# Fitting a nanobody to a B3/B4 domain protein

Our target is a B3/B4 tRNA-binding domain-containing protein from Desulfovibrio: MSVPSFTRPIIRPDADILARVPGLCLGCLVHEVEVEPSRPDCQAYLDDELAPRLVARMEGEPLSQWPNLGPSRASCKACGKDPGRYRISSEALYRRLKQGKGLYAINSVVDANNIASLETGFSLGSYTLANLRGDITFRRGLPGETYEGIGKGGLNLENLPLLADALGPFGSPVSDSTRALVDDQTRICLTVIYGFDGAAPVEEALRTSAAAFARFCRCRPLCDPWCVQG

Our starting binder is this nanobody: EVQLVESGGGVVQPGGSLRLSCAASGFTFSNSNMYWYRQAAGIERELIATILPRGKTYYVDSVKGRFTISRDNSENTMYLQMNSLRAEDTGLYYCARSDRYDPFYEYWGQGTLVTVSS

The site we will follow includes the target's helical residues Ala92, Arg96 and Gln99 and the loop from Gly100 to Asn107. It extends to a target helix bearing Asp47 and Asp48 and to loops carrying Arg87, Ile150 and Leu181.

Every structure and every effect on binding here comes from computational prediction, with nothing measured at the bench. Residues are numbered sequentially along each chain, without an antibody numbering scheme. All mutations are in the binder, and each mutant is made from and compared with the best design so far, which we call the template.

## 1. Position 103

With alanine in place of Pro103, in CDR3, the binder's predicted hold on the target is weaker. Proline may usefully stiffen this loop, but neither design is placed reliably on the target, so contacts cannot tell us.

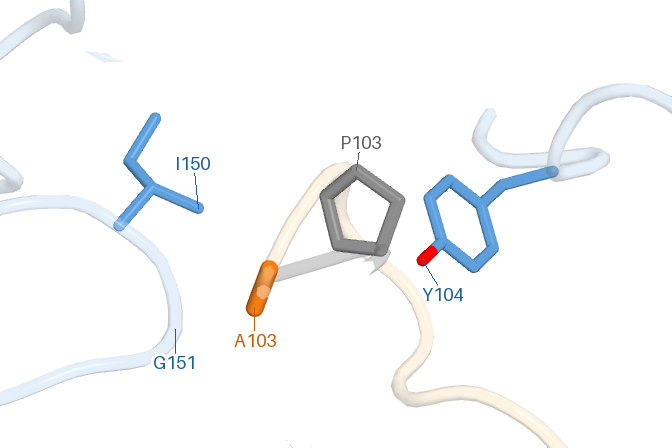
Alanine (orange) in place of Pro103 (gray), with the template overlaid on the mutant's pose and target Tyr104, Ile150 and Gly151 in blue. The close-ups each come from a single predicted structure, whose polar contacts are dashed; the text follows the consensus of the predictions, so the two can differ.

## 2. Position 35

With alanine in place of Tyr35, in CDR1, computed affinity moves downward. An aromatic ring and its hydroxyl are gone, though without a trustworthy pose we cannot say what they touched.

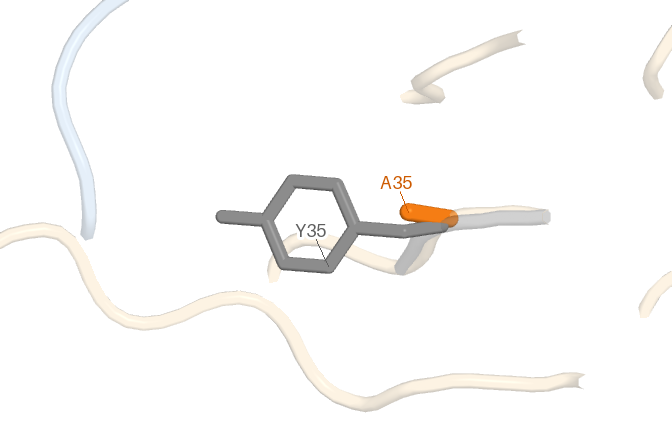
Alanine in place of Tyr35, with the template overlaid on the mutant's pose and no target residue near enough to draw.

## 3. Position 58

It would seem that serine in place of Tyr58, in CDR2, leaves predicted affinity lower. Serine keeps a hydroxyl on a much shorter side chain, but the binding geometry is too uncertain to interpret.

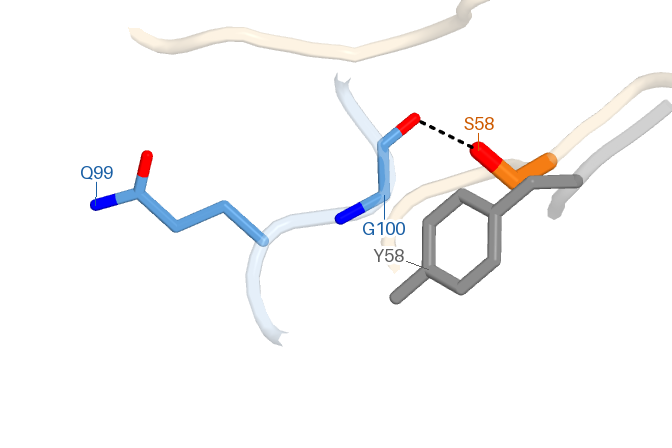
Serine in place of Tyr58, with target Gln99 and Gly100.

## 4. Position 58

Alanine in place of Tyr58 registers as a drop in modelled affinity. Again we have no dependable contacts, but simply shrinking this side chain appears not to help.

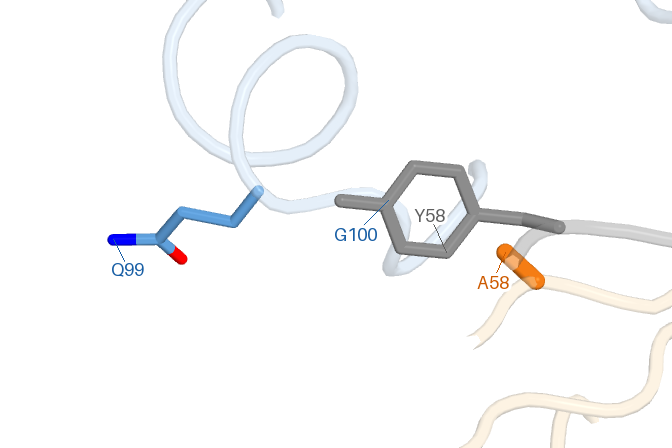
Alanine in place of Tyr58, with target Gln99 and Gly100.

## 5. Position 35

For arginine in place of Tyr35, the predicted verdict is a loss. A long, flexible, positive side chain seems no substitute for the ring, although the pose remains unsettled.

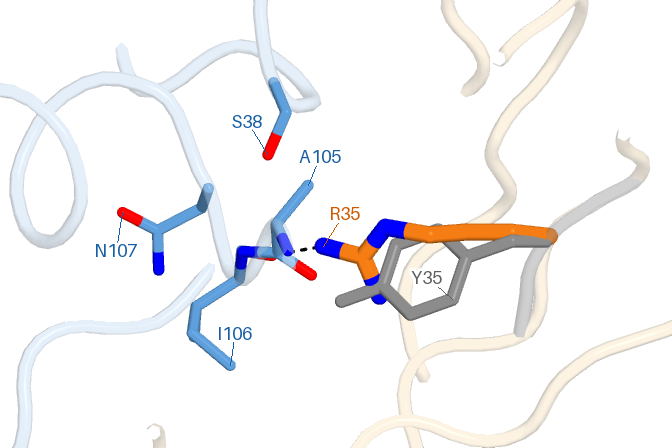
Arginine in place of Tyr35, with the template overlaid on the mutant's pose beside target Ser38, Ala105, Ile106 and Asn107.

## 6. Position 35

In the mutant with asparagine in place of Tyr35, the binder's modelled hold is weaker. A small amide thus joins alanine and arginine in trailing tyrosine, still with no reliable structure to explain why.

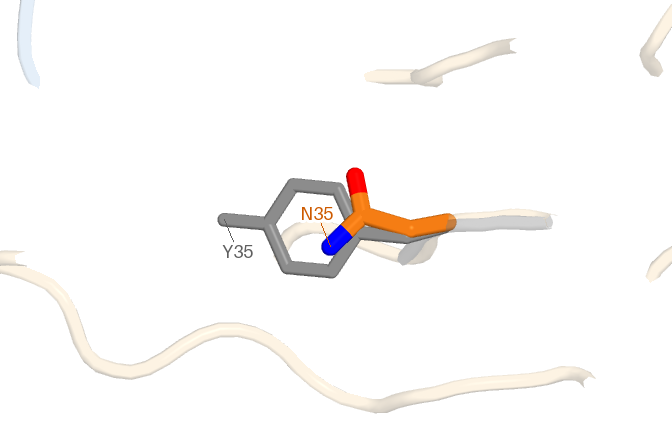
Asparagine in place of Tyr35, with the template overlaid on the mutant's pose and no target residue within drawing range.

## 7. Position 52

With isoleucine in place of Leu52, in CDR2, expected affinity falls. The side chain stays hydrophobic but branches closer to the backbone. Shape may matter here, though the uncertain placement leaves that a guess.

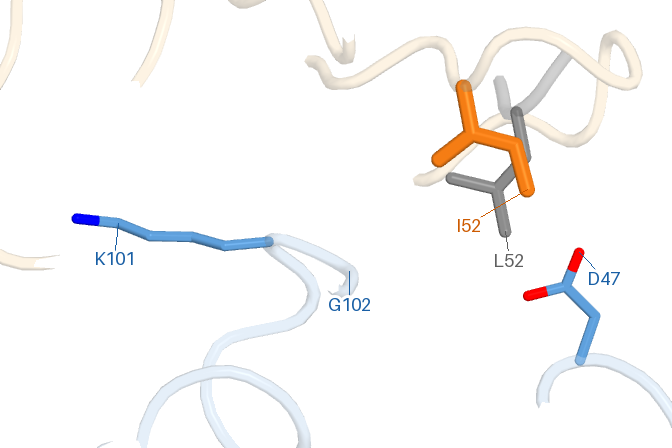
Isoleucine in place of Leu52, with target Asp47, Lys101 and Gly102.

## 8. Position 102

Serine in place of Asp102, in CDR3, appears to leave computed affinity lower. It removes a negative charge whose partner, if any, we cannot identify. The starting nanobody is still our template.

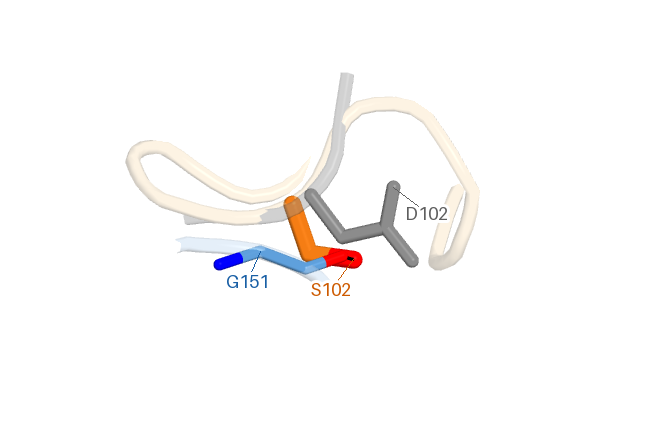
Serine in place of Asp102, with target Gly151.

## 9. Position 58

Asparagine in place of Tyr58 registers as a rise in predicted affinity. The binder now adopts a credible pose, with Asn58 resting against target Gly100. Glycine leaves the nearby backbone accessible, which may suit a compact amide. Since serine and alanine both fare worse than tyrosine, removing bulk is unlikely to be the whole explanation. This mutant becomes the template.

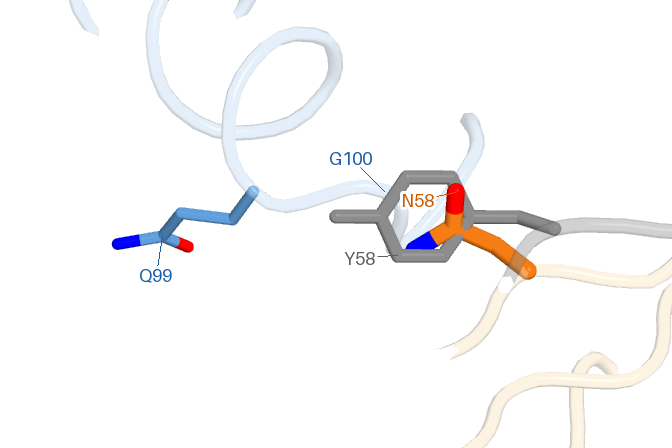
Asparagine in place of Tyr58, with target Gln99 and Gly100.

## 10. Position 104

For aspartate in place of Phe104, in CDR3, the computed verdict is a gain. The phenylalanine lies against target Ala92, whereas the aspartate only grazes target Arg96. So light a contact explains little, but a negative charge plausibly suits the neighbourhood of an arginine. We carry Asp104 forward.

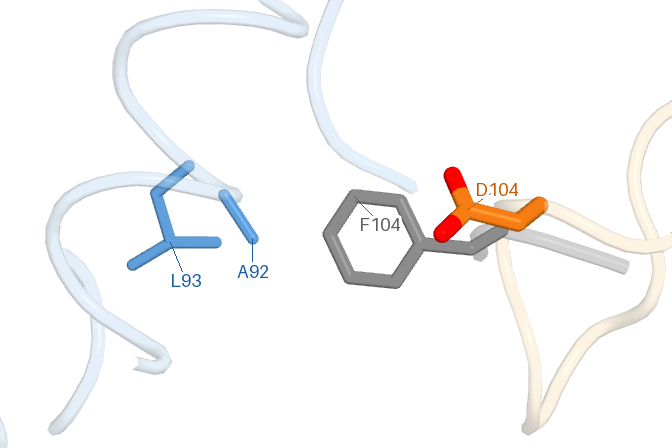
Aspartate in place of Phe104, with target Ala92 and Leu93.

## 11. Position 98

With proline in place of Ser98, in CDR3, the binder's predicted hold is stronger. Serine's hydrogen bond to target Arg96 gives way to a proline ring against target Tyr104, and binder Asp102 gains contact with target Lys152. Proline often sits well on aromatic rings, and it may also steady the loop. Pro98 joins the template.

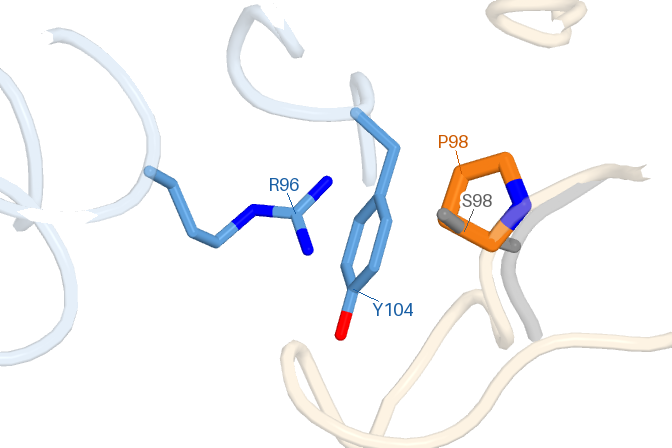
Proline in place of Ser98, with target Arg96 and Tyr104.

## 12. Positions 53, 99 and 100

With valine in place of Pro53, isoleucine in place of Asp99 and proline in place of Arg100, modelled affinity moves upward.

Position 53, in CDR2, makes no lasting target contact before or after. In CDR3, Asp99 brushes target Tyr104 and Gly151, while Ile99 brushes target Ile150. Binder Arg100 leans on target Ile106 and hydrogen-bonds to its backbone, whereas Pro100 settles against target Tyr104.

Elsewhere, binder Leu52 gains contact with target Lys101 and Gly102, and binder Arg97 forms a hydrogen bond to target Tyr104. Binder Asp102 leaves target Gly151 and Lys152. A closer fit around the target's Tyr104 loop may be the reason for the gain, but we cannot credit any single mutation. All three enter the template.

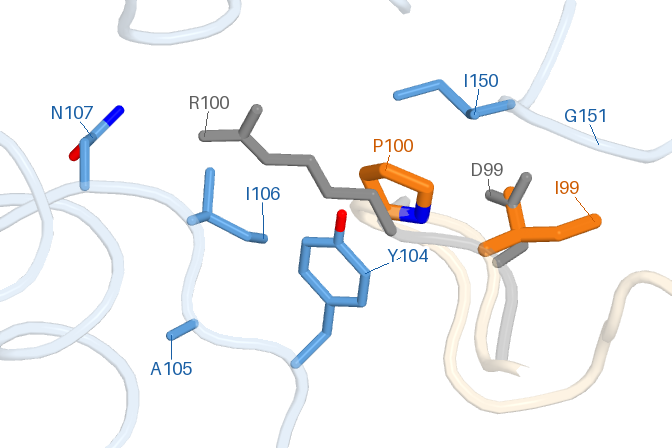
Proline in place of Arg100 and isoleucine in place of Asp99, with target residues including Tyr104, Ile106, Ile150 and Gly151.

## 13. Position 102

It would seem that tyrosine in place of Asp102 leaves predicted affinity lower. Either side chain contacts target Ile150, but in the mutant the binder's neighbouring Tyr101 loses its own contact there. The new ring may be competing for a hydrophobic surface already in use. We keep Asp102.

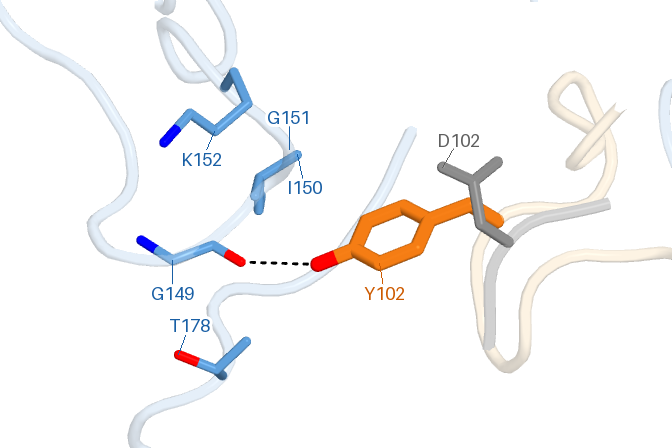
Tyrosine in place of Asp102, with target Gly149 through Lys152 and Thr178.

## 14. Position 35

Histidine in place of Tyr35 registers as a steep fall in computed affinity. In the template, the tyrosine hydrogen-bonds to target Arg96 and to the backbone of target Lys101, while lying against that lysine. Histidine keeps the arginine bond and the packing but loses the backbone bond, probably because it is shorter.

Binder Thr50 also loses its bond to the backbone of target Gly100, and binder Leu52 lifts off target Lys101 and Gly102. New contacts, including binder Tyr101 against target Val110 and a salt bridge from binder Asp102 to target Lys152, apparently do not compensate. Tyr35 stays.

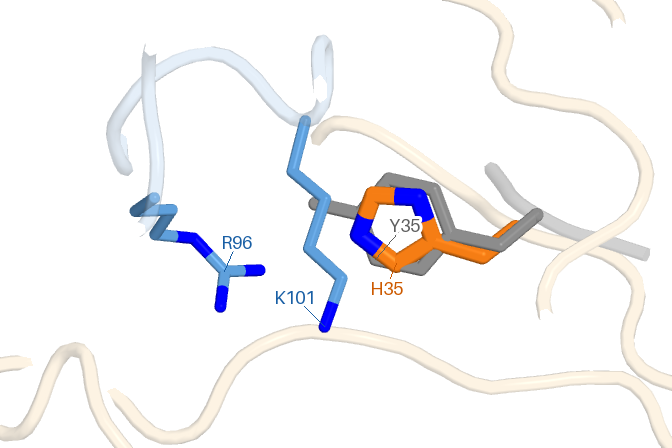
Histidine in place of Tyr35, with target Arg96 and Lys101.

## 15. Position 98

For isoleucine in place of Pro98, the predicted verdict is a large loss. Isoleucine touches more of the target, reaching Arg96 and Leu103 as well as Tyr104. Binder Asp102 also picks up target Lys152, and binder Pro103 picks up target Tyr104.

Yet binder Arg97 loses its hydrogen bond to that tyrosine, and binder Leu52 again parts from target Lys101 and Gly102. We might infer that proline's compact, constrained shape positions the binder in a way that extra contacts cannot replace. We retain Pro98.

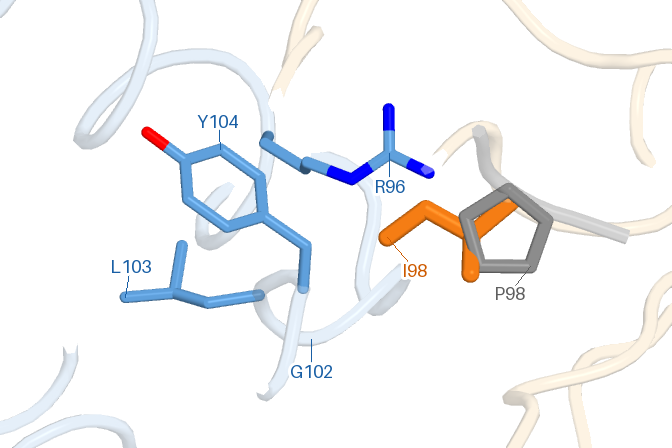
Isoleucine in place of Pro98, with target Arg96, Gly102, Leu103 and Tyr104.

## 16. Position 35

With threonine in place of Tyr35, the binder's modelled hold is far weaker. Threonine hardly reaches target Lys101 and makes neither of tyrosine's hydrogen bonds, while binder Leu52 loses target Gly102. Taken together, the mutants at this position suggest a need for a hydroxyl held out on a long, rigid ring. The template is unchanged.

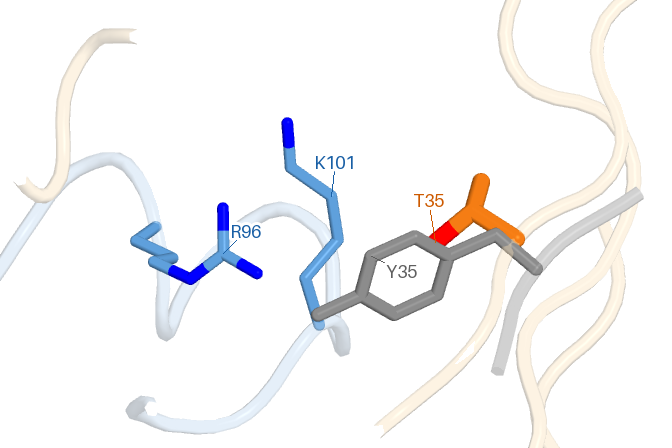
Threonine in place of Tyr35, with target Arg96 and Lys101.

## 17. Position 33

With glutamine in place of Asn33, in CDR1, expected affinity moves downward. Asparagine hydrogen-bonds to the target backbone at both Lys101 and Leu103. Glutamine keeps only the Leu103 bond and rests against that residue. Binder Ser32 gains contact with target Tyr104, and binder Asp102 with target Lys152, but the extra methylene probably spoils the amide's fit to the backbone. Asn33 stays.

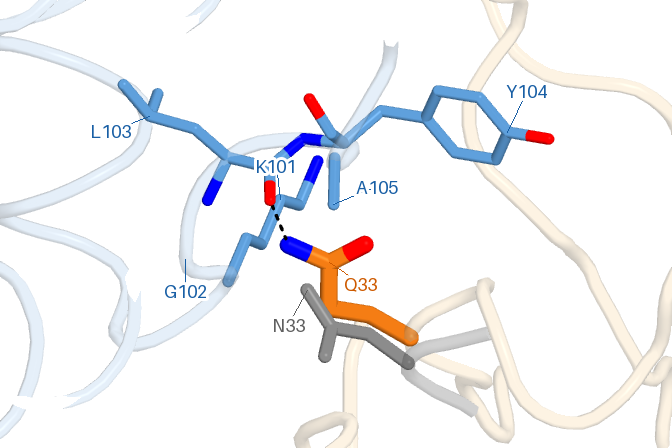
Glutamine in place of Asn33, with target Lys101 through Ala105.

## What this target asks of a binder

The best design overall is mutant 12: EVQLVESGGGVVQPGGSLRLSCAASGFTFSNSNMYWYRQAAGIERELIATILVRGKTNYVDSVKGRFTISRDNSENTMYLQMNSLRAEDTGLYYCARPIPYDPDYEYWGQGTLVTVSS

It carries Val53, Asn58, Pro98, Ile99, Pro100 and Asp104. It is predicted to bind far better than the starting nanobody, although its interface is modelled with only moderate confidence.

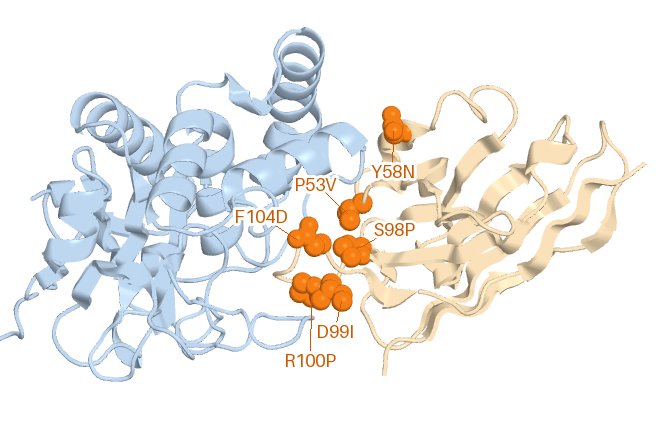
The whole final complex, with the target in pale blue, the binder in pale orange and the side chains that differ from the start as orange spheres.

Above all, the predictions favor polar side chains of just the length to meet the target's backbone from Gln99 to Leu103. The binder supplies short amides at Asn33 and Asn58, a small hydroxyl at Thr50 and a far-reaching one at Tyr35. Around target Lys101, the binder's Leu47 and Leu52 provide hydrophobic packing, its framework Tyr37 a hydrogen bond and its Glu106 a salt bridge.

At target Tyr104, the favored arrangement is the binder's compact Pro98 and Pro100 rings, with a hydrogen bond from its Arg97. Binder Pro103 rests on target Ala92, and the binder's aromatic Tyr101 covers target Ile106, Ile150 and Leu181. Complementary charges complete the modelled interface, pairing binder Asp104 with target Arg87, and binder Arg54 with target Asp47 and Asp48. Several of these positions are never mutated alone, so their roles rest on the modelled contacts.

The predictions argue against replacing the binder's Tyr35, lengthening its Asn33, or adding bulk at its positions 98 and 102. More generally, they disfavor new contacts that come at the cost of the fit around target Lys101.